The target is a matrixin family metalloprotease from Streptomyces: MPHVAVNLIYVGWENFTTDDLAVVDAACWATRQVYWQIGFDMFGFDAYSIGVTDAQGYSYIDSDSEAQWLTSEWTIPGNAVDVFLVKSYVGPTAGLSPVKGTCNKYETWPSMTGAVVELVGPATNGVMPHEIGHYLGLDHDGDPANLMYRSVDAGGFTSVPLLTFGQSLTIAQHCFTTLP

The starting nanobody, numbered sequentially along its chain, is: QVQLVESGGGSVQAGGSLRLSCAASGNTSSIVFMGWFRQAPGKEREGVAALRVRDGSTYYADSVKGRFTVSLDNAKNTVYLQMNSLKPEDTALYYCAALALEPSGHKEIKKIEEYWGQGTQVTVSA

All structures and effects on binding described here are computed, and none has been tested experimentally.

The first mutant, E108G in CDR3, leaves predicted binding essentially unchanged. The binder's Glu108 hydrogen bonds to target Trp74 but lies close to the negative charge of target Asp54. Glycine gives up both the bond and the repulsion, which may cancel out. The starting nanobody remains the working design.

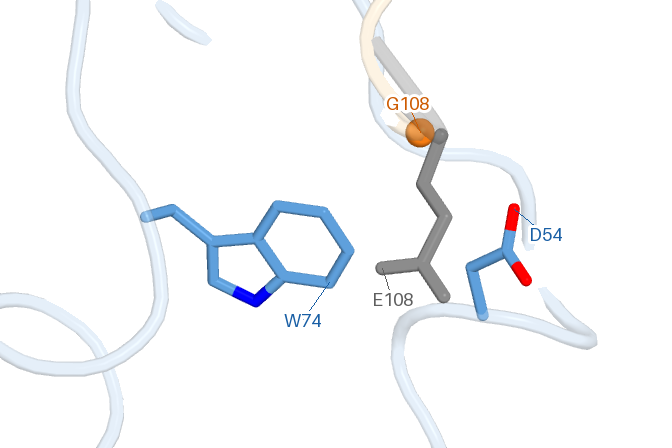
E108G beside target Asp54 and Trp74, with the old side chain gray, the new one orange and target residues blue. Here and below, any dashes link polar atoms that lie close in one sampled model; the discussion ignores those that don't recur across predictions.

R54N/Y59R/H106R/K107T also makes no clear difference to predicted binding and is set aside. In CDR2, Arg59 forms a salt bridge with target Asp19, while Asn54 loses arginine's hydrogen bond to the backbone of target Glu14. In CDR3, Arg106 only grazes the target and Thr107 makes no lasting contact. Gains and losses plausibly balance.

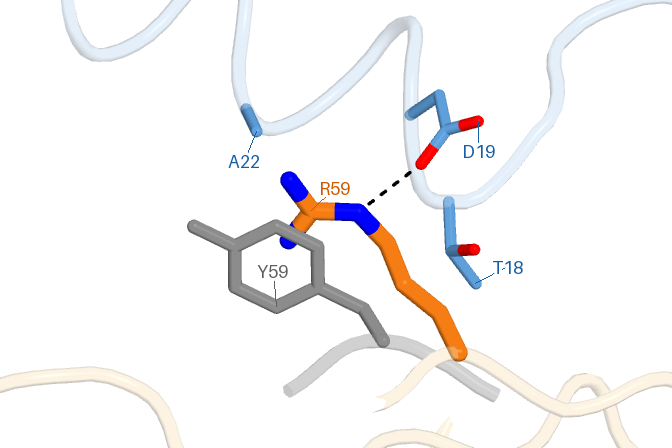
Y59R with target Thr18, Asp19 and Ala22.

H106R/E108G/I109M is a better predicted binder and becomes the working design. Arg106 now rests against target Trp74 and hydrogen bonds to the target backbone from Glu73 to Thr75. The flexible Met109 keeps isoleucine's hydrophobic contacts with target Tyr48, Trp74 and Ile76 and also reaches Ile50. Gly108 removes the charge beside target Asp54. Since E108G alone is neutral, the benefit appears to need at least one of its companions.

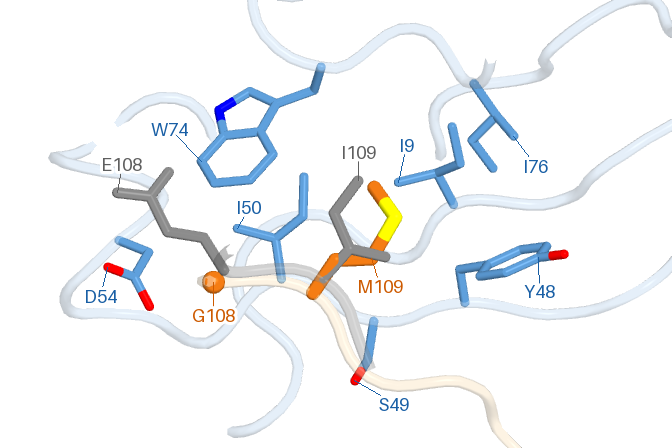
I109M and E108G among target Ile9, Tyr48, Ile50, Asp54, Trp74 and Ile76.

With F33V/Y59N/G108N/M109W, predicted binding is greatly reduced. Trp109 lies along target residues Trp74 to Pro77, without methionine's contacts to Tyr48 and Ile50, and the binder's Arg106 loses its hold on target Trp74. In CDR1, Val33 scarcely reaches the surface that phenylalanine covers. The bulky indole may fit poorly at 109, although the other substitutions could share the blame.

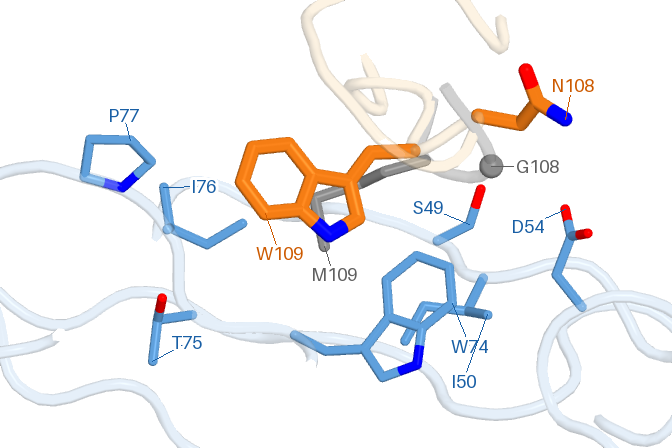
M109W and G108N near target Ile50, Asp54 and Trp74 to Pro77.

L51I, in CDR2, is expected to leave affinity about the same and is not kept. Leu51 only brushes target Thr18, and isoleucine makes no persistent contact, so this conservative exchange probably has little to disturb.

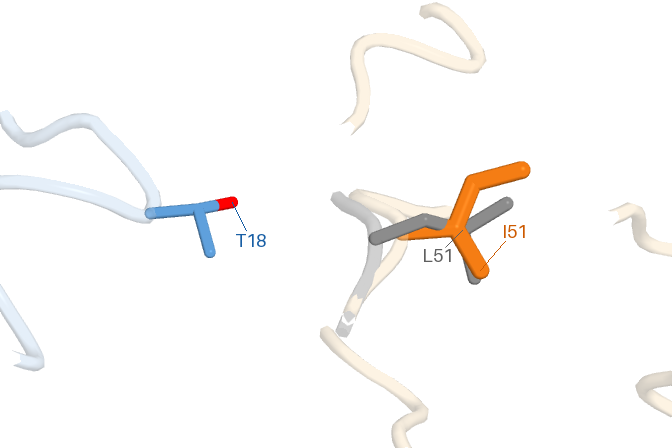
L51I near target Thr18.

R52N/L101K/I112T is a far poorer predicted binder. The mutant cannot be placed reliably on the target, so only the old contacts offer clues. In the working design, Arg52 hydrogen bonds to the backbone of target Phe16, Leu101 lies against target Trp13, and Ile112 nestles among target Tyr10, Trp13 and Ala47 to Ser49. Putting charged or polar groups in place of these CDR3 hydrophobes may undermine their fit to an aromatic surface.

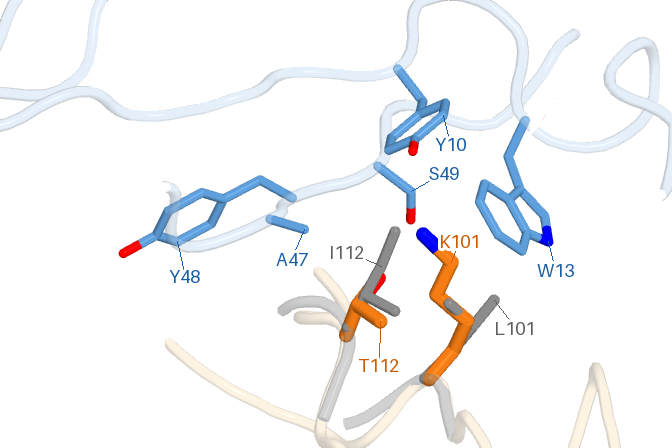
I112T and L101K, laid onto the working design's pose, with target Tyr10, Trp13 and Ala47 to Ser49.

Predicted binding is unchanged by F33N, and the working design keeps phenylalanine. Its ring touches target Trp13, Thr17, Thr18 and Leu21, whereas asparagine makes only glancing contact. A residue can therefore look well packed and still be replaceable. This also suggests that lost ring contacts alone do not explain the earlier drop with Val33.

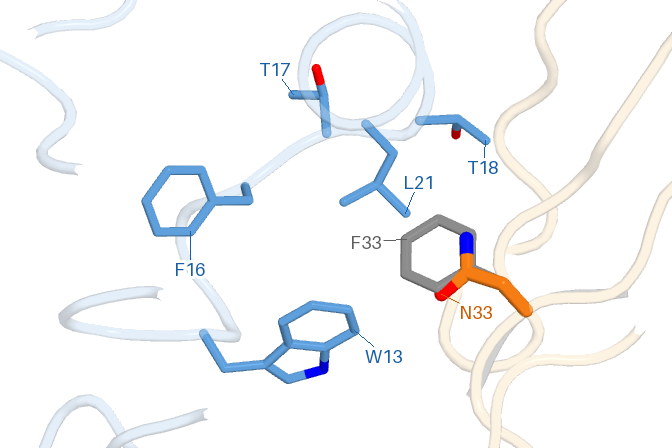
F33N with target Trp13, Phe16, Thr17, Thr18 and Leu21.

L51Y/R106K/K111W is expected to reduce affinity sharply. Lys106 retains the positive charge and the contact with target Trp74, but loses the hydrogen bonds to the target backbone. Arginine's broad guanidinium group can donate to neighboring carbonyls in a way that lysine cannot easily copy. Trp111 also gives up contact with target Asp46, and Tyr51, which has no stable target contact, might disturb the nanobody itself.

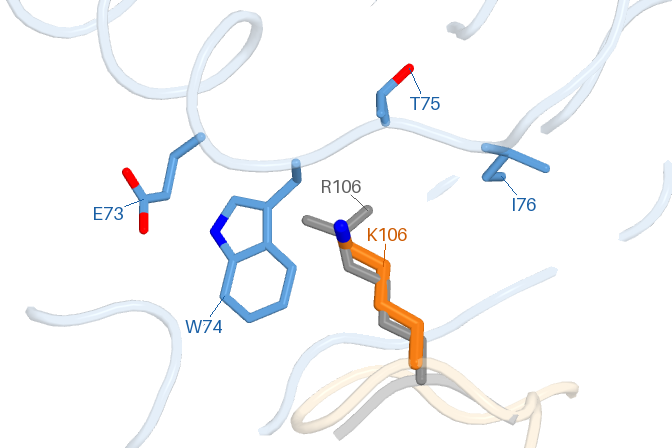
R106K beside target Glu73, Trp74, Thr75 and Ile76.

G108E gives a poorer predicted binder. The restored glutamate sits against target Asp54 without regaining its hydrogen bond to target Trp74, and the binder's Arg106 loses its bond to that tryptophan's backbone. Glutamate and glycine are about equivalent in the starting nanobody, so the preference depends on context: glycine may leave room for the loop arrangement that Arg106 and Met109 adopt.

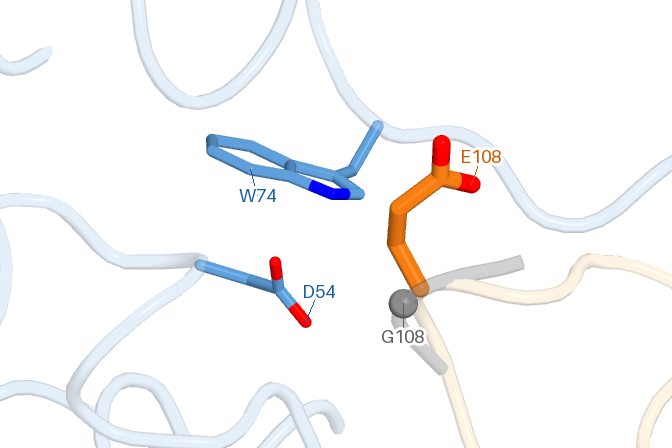
G108E with target Asp54 and Trp74.

For T58Q/S104Y/K110H/I112D, predicted binding is reduced. His110 and Asp112 preserve the backbone pairing with target Ser49 and Ala47, as main-chain bonds often survive a change of side chain. Asp112 adds hydrogen bonding to target Ser49 but no longer touches target Tyr10 or Trp13, and the binder's Phe33 and Arg52 lose contacts too. The new polar bonds and the wider reach of Tyr104 apparently cannot repay the lost hydrophobic packing.

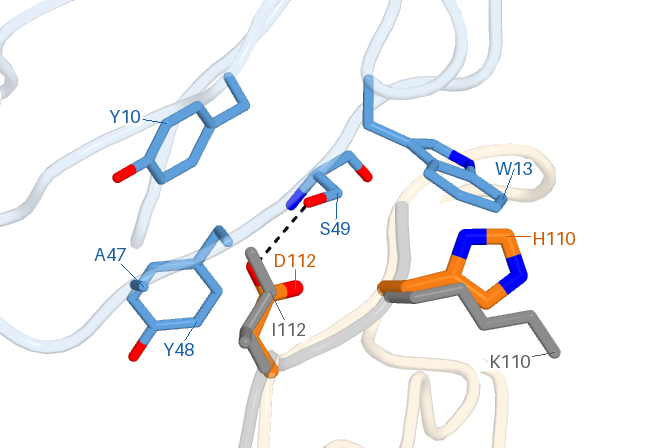
I112D and K110H with target Tyr10, Trp13 and Ala47 to Ser49.

R52H/R54N/M109V/K111L is expected to reduce affinity. Replacing the CDR2 arginines removes hydrogen bonds to the backbone of target Phe16 and Glu14. The short Val109 still meets target Tyr48 and Trp74 but misses Ile50 and Ile76, and Leu111 loses target Asp46. Shorter reach is a plausible common cause, though no single substitution is isolated.

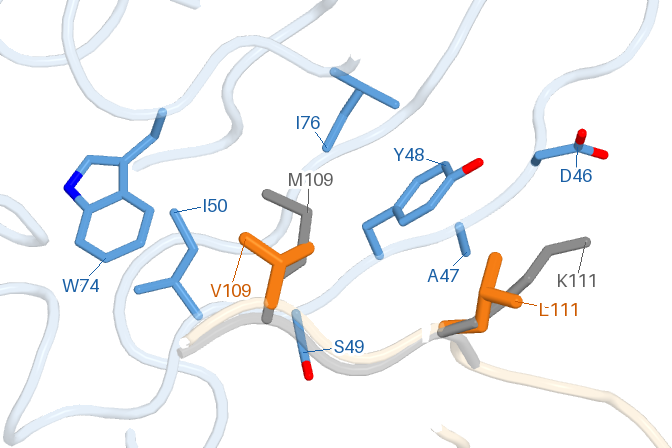
M109V and K111L against target Asp46 to Ile50, Trp74 and Ile76.

R106Y/G108L/I112F makes a much poorer predicted binder. Tyr106 shifts to target Tyr48, Ile76 and Pro77, abandoning arginine's backbone bonds, while the binder's Met109 loses contact with target Tyr48. Leu108 puts a nonpolar group against target Asp54. Phe112 contacts the same residues as isoleucine, so the visible damage lies around binder positions 106 to 109, although a cost from the larger ring cannot be excluded.

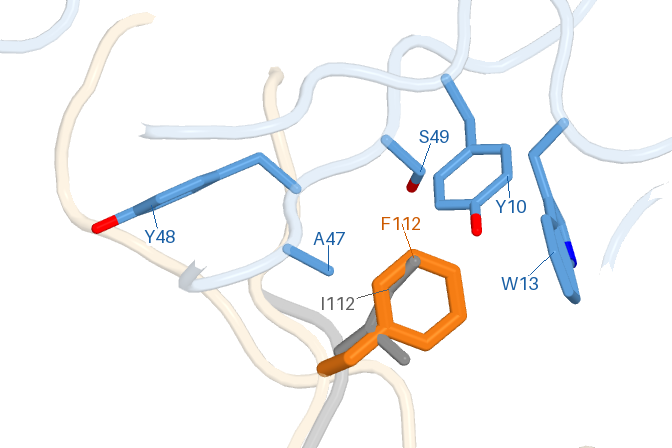
I112F among target Tyr10, Trp13, Ala47, Tyr48 and Ser49.

With V32S, in CDR1, predicted binding is improved, and the substitution joins the working design. Serine keeps valine's contact with target Trp13 and adds a hydrogen bond to it. Nearby, Arg52 gains a bond to the backbone of target Glu14, and Tyr59 touches target Thr18. The credit here belongs to one substitution, probably because a small hydroxyl satisfies a polar group on an otherwise hydrophobic residue.

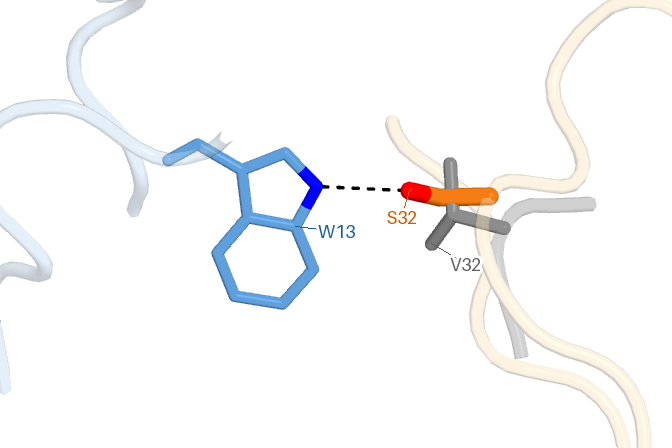
V32S beside target Trp13.

Y59I/K107E/G108T/I112H is expected to reduce affinity greatly. His112 keeps isoleucine's contacts and adds a hydrogen bond to target Ser49, but brings a polar ring into hydrophobic surroundings. Thr108 bonds to target Trp74 while Arg106 loses its bond to that residue's backbone, a loss also seen with asparagine or glutamate at 108. Either change could be costly, as could the added negative charge of Glu107 near an acidic part of the target.

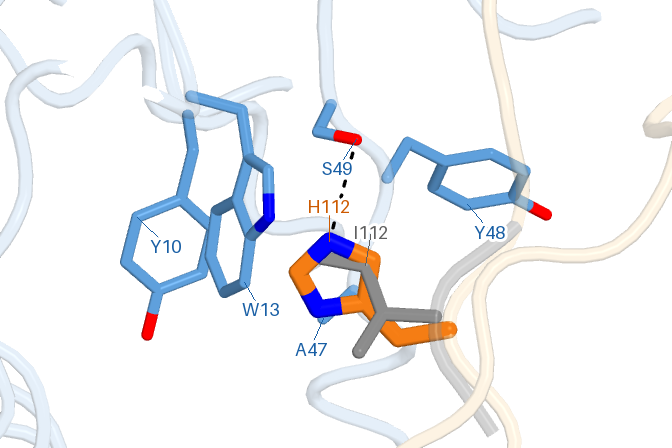
I112H with target Tyr10, Trp13 and Ala47 to Ser49.

S32A/A50L/L101Y is a far poorer predicted binder. Ala32 loses the hydrogen bond to target Trp13, although Tyr101 forms one of its own, and Leu50 in CDR2 gains contact with target Thr18 and Leu21. Meanwhile the binder's Phe33, Arg52 and Ile112 lose their links to target Thr17, Glu14 and Tyr10, respectively. The larger side chains may be displacing their neighbors.

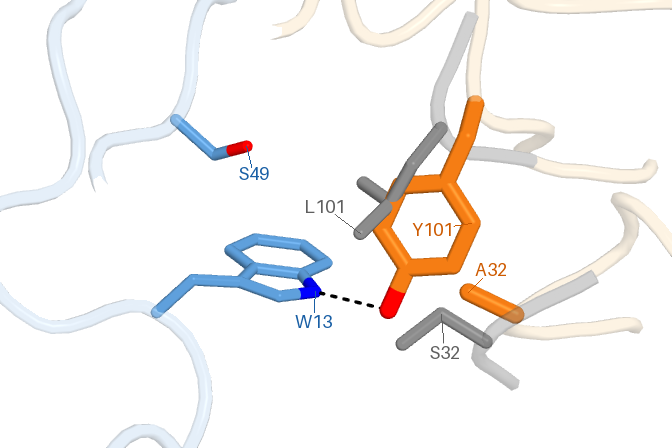
L101Y and S32A near target Trp13 and Ser49.

Predicted binding is reduced by S32A/R52S/V53T/M109I. Ala32 again lacks the hydrogen bond to target Trp13, and Ser52 does not reach the target backbone at Glu14 and Phe16. The branched Ile109 loses target Ile9 and Ile50, and Arg106 loses its bond to target Trp74. Position 53 stays clear of the target. The result fits a preference for Ser32 and Met109 without separating their effects.

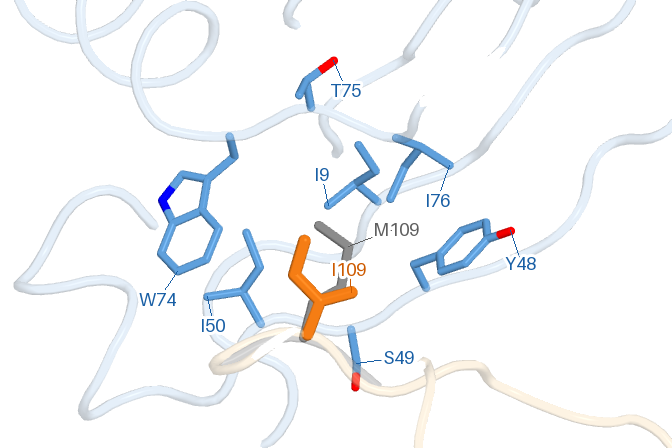
M109I among target Ile9, Tyr48, Ile50, Trp74 and Ile76.

F33H/R52S/E113K/E114R is expected to enhance affinity and becomes the working design. Arg114 in CDR3 forms a new salt bridge with target Asp25, and His33 retains contact with target Trp13, Thr18 and Leu21. Ser52 gives up arginine's backbone bonds, but the binder's Ser57 now hydrogen bonds to target Thr18, perhaps because CDR2 can settle closer. Lys113 has no lasting contact, yet replacing glutamates with basic residues may suit this acidic surface. The gain belongs to the combination.

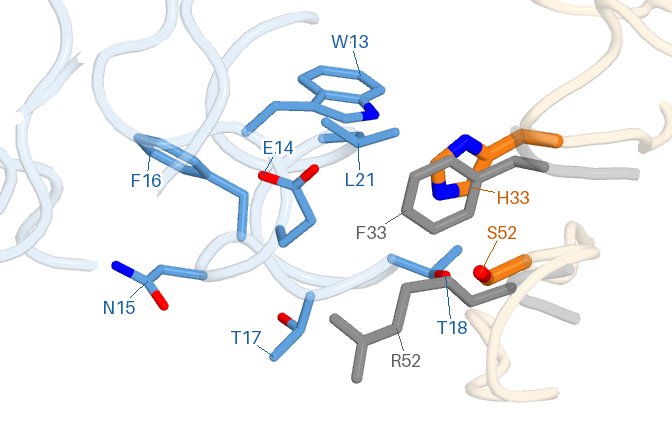
F33H and R52S with target Trp13 to Thr18 and Leu21.

This mutant is the best design overall and a far better predicted binder than the starting nanobody, with a confidently modeled interface. It carries V32S/F33H/R52S/H106R/E108G/I109M/E113K/E114R, and its sequence is: QVQLVESGGGSVQAGGSLRLSCAASGNTSSISHMGWFRQAPGKEREGVAALSVRDGSTYYADSVKGRFTVSLDNAKNTVYLQMNSLKPEDTALYYCAALALEPSGRKGMKKIKRYWGQGTQVTVSA

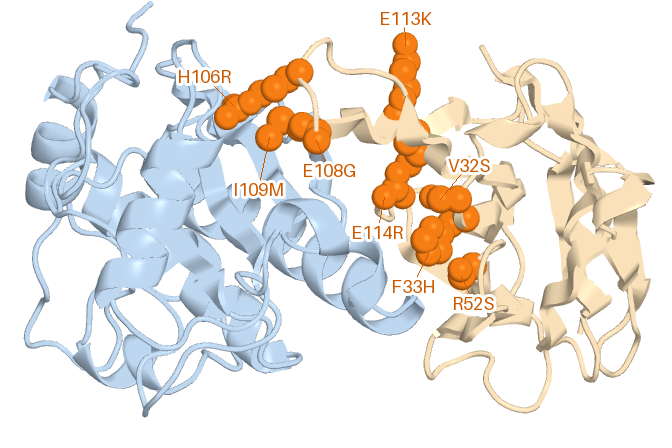
The final complex, with the target pale blue, the binder pale orange and side chains that differ from the start as orange spheres.

Against this target, the predictions favor a CDR3 that pairs its backbone at positions 110 and 112 with target Ser49 and Ala47 and supplies well-fitted hydrophobic side chains. These are Ile112 against target Tyr10 and Trp13, Leu101 against the same tryptophan, and a long, flexible Met109 among target Tyr48, Ile50, Trp74 and Ile76. They also favor arginine at 106, bonding to the target backbone from Glu73 to Thr75, with glycine nearby at 108.

Elsewhere, the preferred binder has a small hydrogen-bonding serine at 32 beside target Trp13, Ser57 bonded to target Thr18, and a positive side chain at 114 facing target Asp25. Position 33 tolerates asparagine or histidine, and Arg52 is dispensable in a suitable combination.

The predictions argue against lysine or tyrosine at 106, a side chain at 108 once Arg106 and Met109 are present, branched or bulky residues at 109, polar residues at 112, and extra bulk at 50 and 101. Single substitutions support Ser32 and Gly108 directly, while the other preferences are inferred from combined changes and are less certain.